A site that mixes exposed hydrocarbon with charged groups poses two chemical problems at once: a binder has to cover the nonpolar surface, and it has to accommodate charges that would otherwise be solvated by water. The 4'-phosphopantetheinyl transferase sfp from Ruminococcus presented such a site to a 68-residue minibinder. All structures and binding effects described here were predicted by computation, and none was measured.

Target sequence, possibly one domain of the protein: MIRLTHSVAIDMKTRLFITDIRKISFDRVGELSPERAERVQRCRRADDKLRCIAGGLFMNKFLGGAKITVNEFGKPECDNGLCFNISHSGSYVLFALSDSEVGCDIEEIRFLNGIRLGKIVFCDNEMKLLGNAFDRLGTFFELWTKKEALLKCMGDGFHRGAKSVDVSSGKFSENQIEYYMKQYKFSDYEISLCSVQNDFPKDIEFITL

Starting binder: MTAKEFNKKLKKLEKAVKDKNPVLYRIVRLIRMGAFASGKSDEELDKQYSEPFMENLLKELEELADED

Backbone model:
Amino acid sequence: MIRLTHSVAIDMKTRLFITDIRKISFDRVGELSPERAERVQRCRRADDKLRCIAGGLFMNKFLGGAKITVNEFGKPECDNGLCFNISHSGSYVLFALSDSEVGCDIEEIRFLNGIRLGKIVFCDNEMKLLGNAFDRLGTFFELWTKKEALLKCMGDGFHRGAKSVDVSSGKFSENQIEYYMKQYKFSDYEISLCSVQNDFPKDIEFITL
Amino acid sequence: MTAKEFNKKLKKLEKAVKDKNPVLYRIVRLIRMGAFASGKSDEELDKQYSEPFMENLLKELEELADED
């Protein structure tokens, strides 16, 4: 996937934003496109509605009114040369913004059977790291969020299967493209950011939308 | 079971775990997107996935869902 640079050069570093949905009013749905507002109405749970509103507010704030389309794997994209990705978990919504391909993932750390889940989605190298880890739960979420962020950054990686990519080294190379990943920790959340640029923000930007 | 039956059971499981087990929810979605969003016919999917594979995978996912 190649983004065309128009006559105006966009030279921005990758940025990563997070917002707390508990600070968002349902009344903000009126600021969303009709399409996004309908998506909010289809959500059954209040938190799901707030997460959807937050995503729309992020897009309004940072994408300059660009038309948003959704690719065949469910990844939203815009038509103005900016690249973005959205993830949510618990009370937070994560928004990554870049002038090149970017993927992000946030997961609230919860008890789970990481070995059994890992056998379904992790390749052999990743399972070796997990099995040898002192903190298996933490290691599971580090690997999981990296894998999710990578697949989202690739854009068409979902159909290849989760085991076909190996994030154990924090890098992944395919078709002469190098993908870099960086982890961030916040409270009981694991966060990963993936980009084709090795120039990650030092810190997550906490914002009120 | 057939790929069609497998996908139907995966959709039901997806809904059942969505609010209970976010990681398992995403895993089920990745399986469905990788297998069934690609535009392959039911016949092609039945060739790609053996009946024992689909049955064993579904059993494993259902057991993981019940561990919550």

In the starting model, binder helix 2 laid V23, R26, I27 and L30 around target W144, while helix 4 faced target R116. Each variant was made from, and compared with, the best design so far, called the template. Edits always refer to binder residues.

## Variant 1: K20L+E63R

Loop residue K20 grazed target R110, and E63 in helix 4 formed a salt bridge with target R116. Together, the edits are expected to hurt binding, and they were dropped. L20 found no stable partner, while R63 lay against R116, placing two positive charges together. Exchanging attraction for repulsion was the likelier cause, although the edits were not separated.

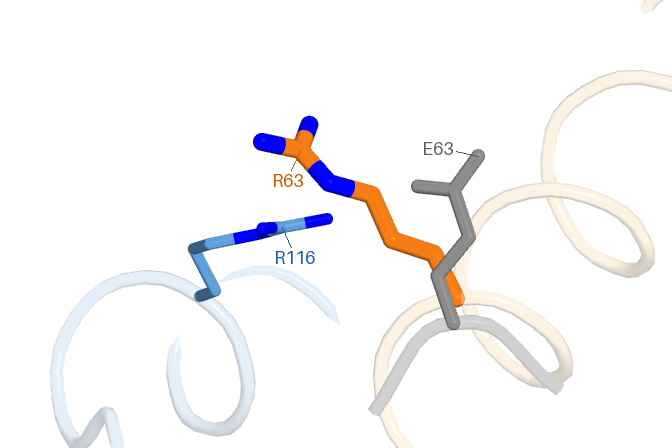
E63R beside target R116, with the old side chain in gray, the new one in orange and the target residue in blue. Each close-up shows one of several predicted models, with close polar atoms joined by dashes; the text goes by what most predictions agree on, which may be fewer bonds.

## Variant 2: K20S

The lysine that grazed target R110 was now changed alone. Serine is expected to make no appreciable difference, so the template kept K20. S20 brushed R110 just as lightly, suggesting that the lysine's charge contributed little.

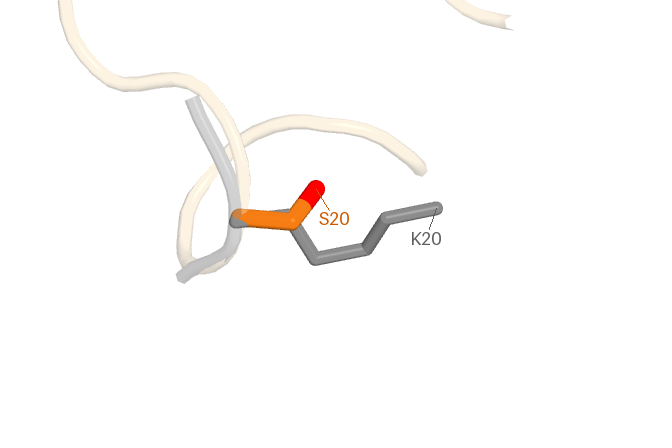
K20S, with no target residue near enough to be drawn.

## Variant 3: E67M

E67, like E60 and E63 in the same helix, formed a salt bridge with target R116. Methionine here is expected to help, and this variant became the template. M67 made only glancing contact with target N113 and R116, so new packing hardly explained the gain. Possibly a third carboxylate around one arginine had cost more in repulsion and desolvation than it returned.

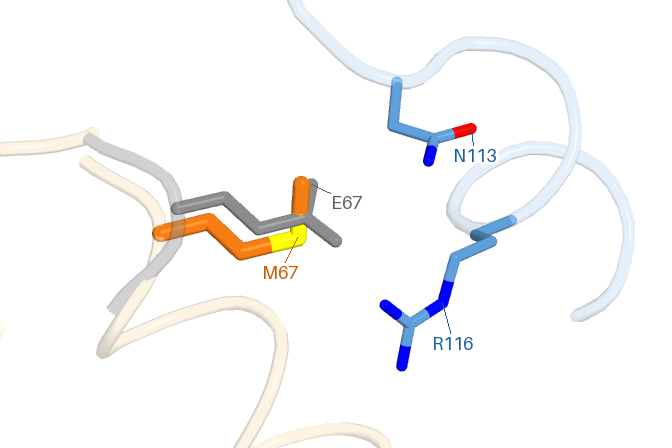
E67M with target N113 and R116.

## Variant 4: P22F+L30M

In helix 2, P22 scarcely reached target R110, whereas L30 nestled against target W144, L151 and F158. The pair is expected to hurt and was not kept. F22 skimmed target H88 and E107, and M30 retained W144 and L151 but traded F158 for A162. Binder R26 gained salt bridges to target D105 and E107, while binder L57 lost target I120. Branched leucine may have fitted better than flexible methionine, though removing proline could also have altered the helix.

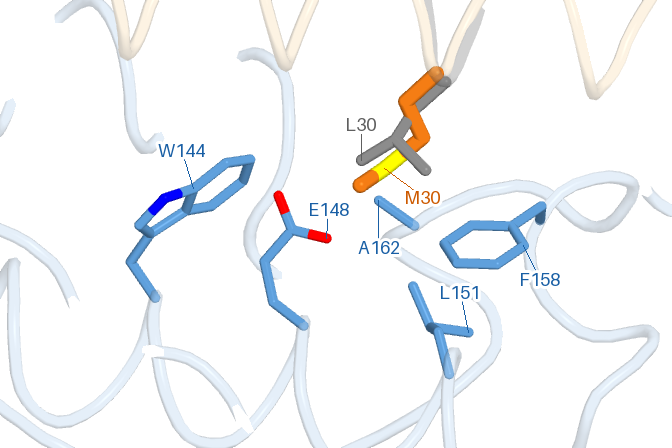
L30M among target W144, E148, L151, F158 and A162.

## Variant 5: V23Y+R26V

V23 sat among target L112, F140, F141 and W144, and R26 lay against W144 while pairing with target E148. These edits are expected to hurt severely, and the template stood. The binder could not be placed reliably, leaving its contacts unknown. Tyrosine was plausibly too large for the valine's pocket, and valine at position 26 could not replace the salt bridge.

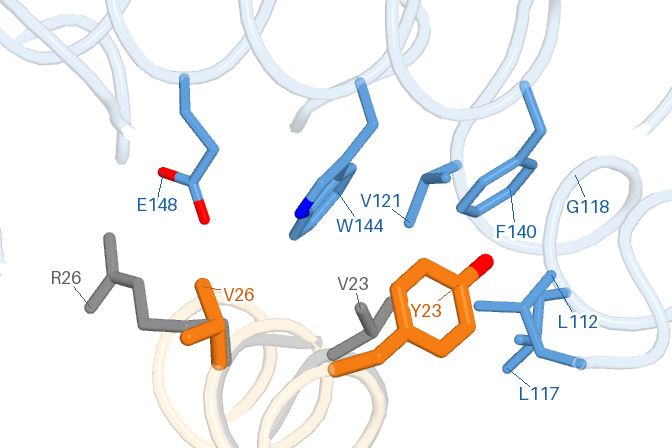
V23Y+R26V laid onto the template's pose, with target residues including L112, F140, W144 and E148.

## Variant 6: D19E+E60A

Loop residue D19 rested on target R45, near the like charge of target D48, and E60 paired with target R116. The combination is expected to hurt greatly and was discarded. E19 formed a salt bridge with R45 but remained near D48, while A60 hardly reached R116. Loss of the E60 salt bridge probably outweighed anything gained in the loop.

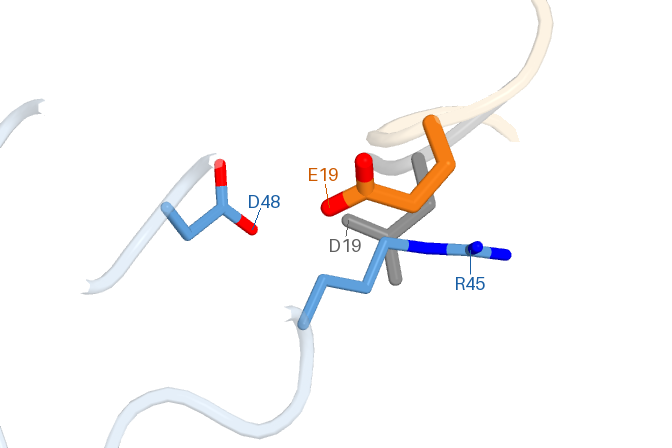
D19E with target R45 and D48.

## Variant 7: I27S+E60D

I27 covered target L117, V121 and W144, while E60 bridged to target R116. Shortening both is expected to hurt badly, and neither edit was retained. D60 preserved the salt bridge, but S27 only skimmed the isoleucine's former partners. This pointed to lost hydrophobic burial, without excluding a cost from the shorter acid.

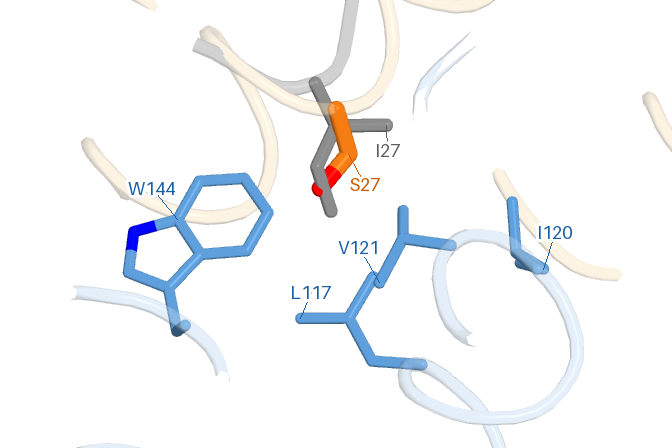
I27S facing target L117, I120, V121 and W144.

## Variant 8: V23S+E60D

The same edit to E60, the partner of target R116, was combined with serine in place of V23, which occupied the pocket of target L112, F140, F141 and W144. This pairing is expected to hurt considerably, leaving the template unchanged. D60 kept its salt bridge, but S23 hydrogen-bonded to target E107 and the binder shifted. Despite some new contacts, R26 came off target W144, and I27 off target L117 and V121. Valine therefore seemed to help hold helix 2 in register.

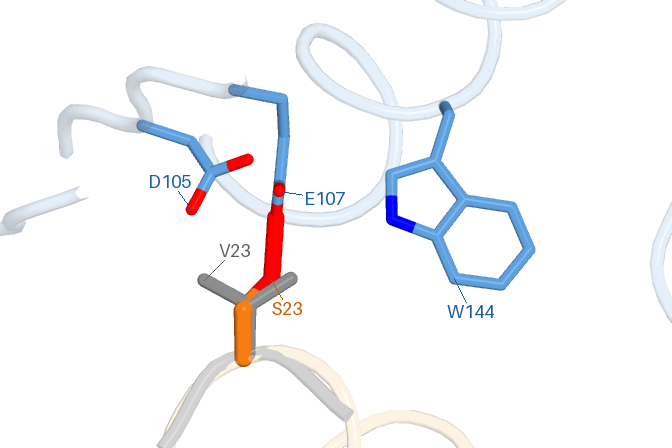
V23S with target D105, E107 and W144, the old binder laid onto the new pose.

## Variant 9: R26N+S38A

R26 engaged target W144 and E148, and loop residue S38 leaned on target H159. The edits are expected to hurt and were set aside. A38 maintained the H159 contact. N26 still touched W144 and made a hydrogen bond to target E107, but the E148 salt bridge disappeared. A short, neutral amide was probably a poor substitute for arginine's reach and charge.

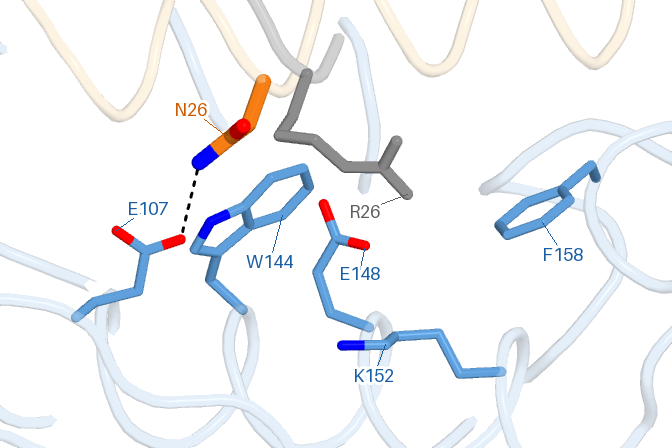
R26N with target E107, W144, E148, K152 and F158.

## Variant 10: L30D+G34A

L30 contacted target W144, L151 and F158, while G34, a helical turn further on, lightly touched target F158 and H159. Changing both is expected to hurt, so the template was retained. A34 settled against H159, but D30 lost the leucine's packing and brought a negative charge near target E148. That mismatch likely dominated, despite new salt bridges from binder R26 to target D105 and E107.

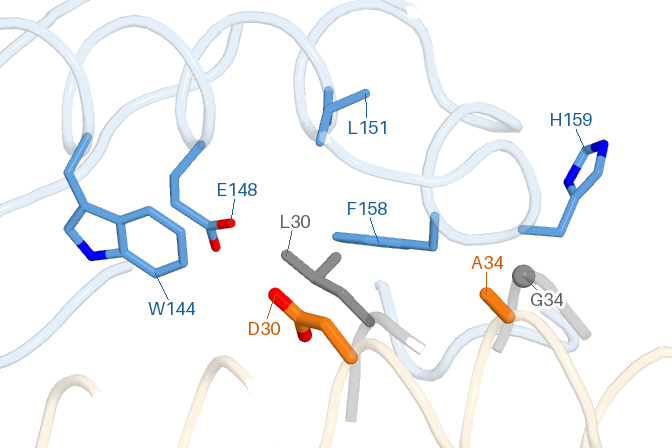
L30D+G34A with target W144, E148, L151, F158 and H159.

## Variant 11: G34A+A37E

G34 had only marginal contact with target F158 and H159, as did loop residue A37 with H159. These edits are expected to help, and both joined E67M in the template. A34 packed against H159, and E37 made a backbone hydrogen bond with the same histidine. The added methyl group may have filled a gap and steadied the helix while the hydrogen bond secured the loop, but neither edit could be credited alone.

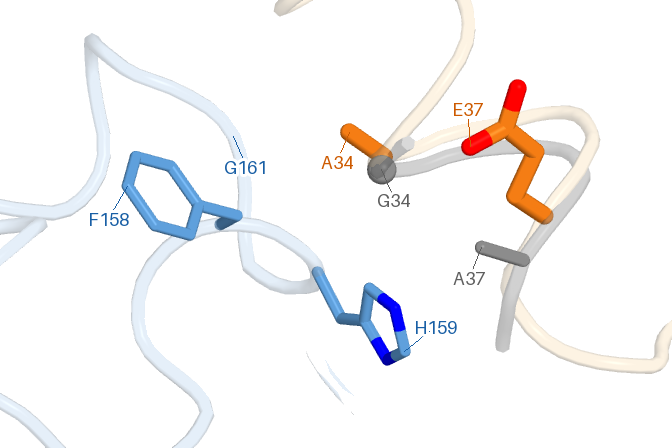
G34A+A37E beside target F158, H159 and G161.

## Variant 12: E37K+E60K

Lysines replaced E37, hydrogen-bonded to target H159, and E60, paired with target R116. The double charge reversal is expected to hurt severely and was not adopted. Both interactions gave way to faint contacts. As in variant 6, a large predicted penalty accompanied removal of the acid at position 60, suggesting that its salt bridge mattered, although each case involved a second edit.

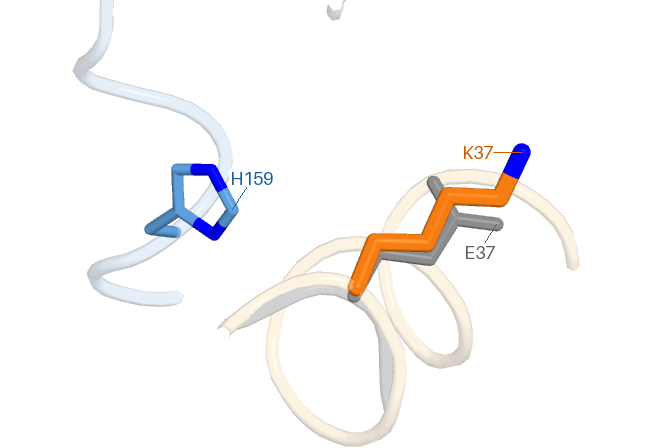
E37K beside target H159.

## Variant 13: R26F+L30S

R26 and L30 both lay against target W144, with the arginine also reaching target E148 and the leucine target L151 and F158. Replacing them is expected to hurt greatly, and the template kept both. No dependable binding arrangement emerged. Presumably phenylalanine could not compensate for the ion pair, and serine was too small and polar to cover the hydrophobic patch.

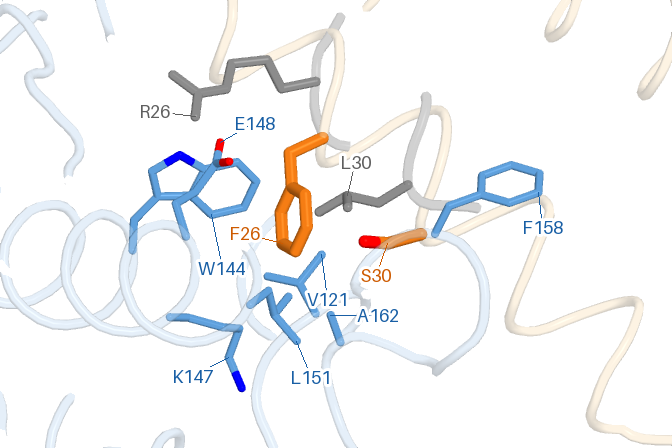
R26F+L30S with target residues including W144, E148, L151 and F158.

## Variant 14: R32I

R32, in helix 2, had no persistent contact with the target. Isoleucine there is expected to hurt badly, and it was rejected. I32 also lacked a partner; elsewhere, binder L30 lost target L151 and binder R26 gained target F158. These small changes did not explain so large an effect. One possibility was that a nonpolar, β-branched residue disturbed the binder's own fold.

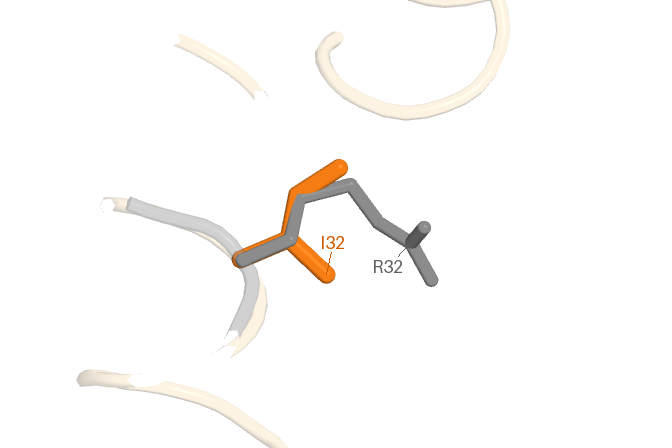
R32I, with no target residue close enough to be shown.

## Variant 15: I31V+E37L

I31 in helix 2 brushed target I120, and E37 held the backbone hydrogen bond with target H159. The two edits are expected to hurt and were not carried forward. V31 had no lasting target contact, although binder I27 now reached I120, and L37 merely grazed H159. The missing hydrogen bond was a plausible cause, consistent with variant 12, but trimming I31 may have contributed.

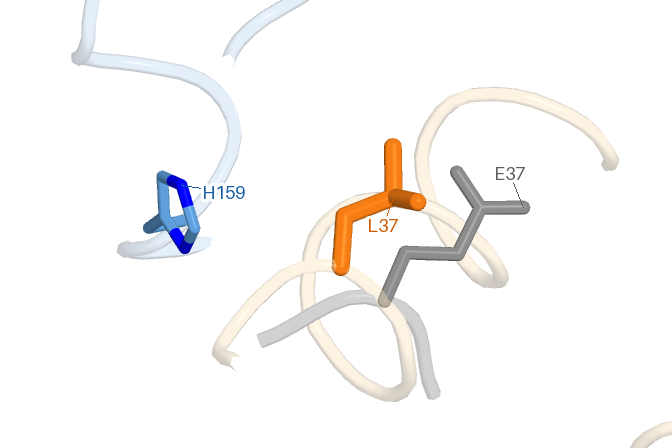
E37L beside target H159.

## The resulting design and the preferences of the site

The best design was variant 11, carrying G34A+A37E+E67M relative to the start. Together these edits are expected to help greatly, and the interface was modelled with confidence.

Final binder: MTAKEFNKKLKKLEKAVKDKNPVLYRIVRLIRMAAFESGKSDEELDKQYSEPFMENLLKELEELADMD

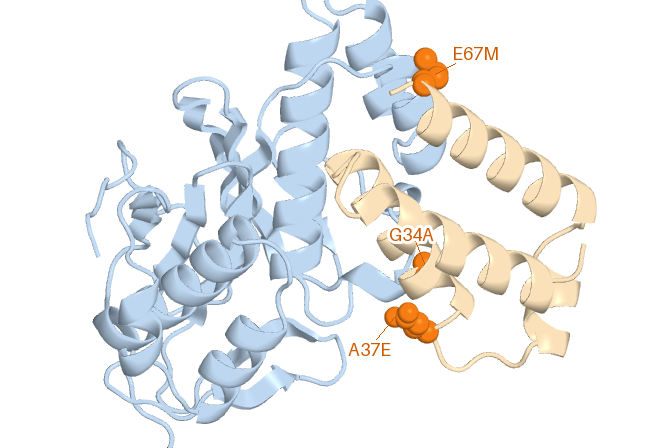
The final complex, with the target in pale blue, the binder in pale orange and the side chains changed from the start as orange spheres.

The predictions favored a helix presenting aliphatic side chains around target W144: compact valine at binder position 23, isoleucine at 27 and leucine at 30. Beside them, arginine at 26 supplied both packing against W144 and a charge to meet target E148. On helix 4, they favored acids at 60 and 63 facing target R116, with methionine preferred to a further glutamate at 67. M33, L57 and L64 added nonpolar contacts but were never varied. Near target H159, alanine at 34 and glutamate at 37 were favored as a pair.

Since most edits came in pairs, the features to avoid remained largely inferences: polar residues at 23, 27 or 30, a bulky ring at 23, loss of the positive charge at 26, removal or reversal of the charges at 60 and 63, and loss of the hydrogen bond at 37. The predictions also favored arginine over isoleucine at 32, even though that position made no lasting contact with the target.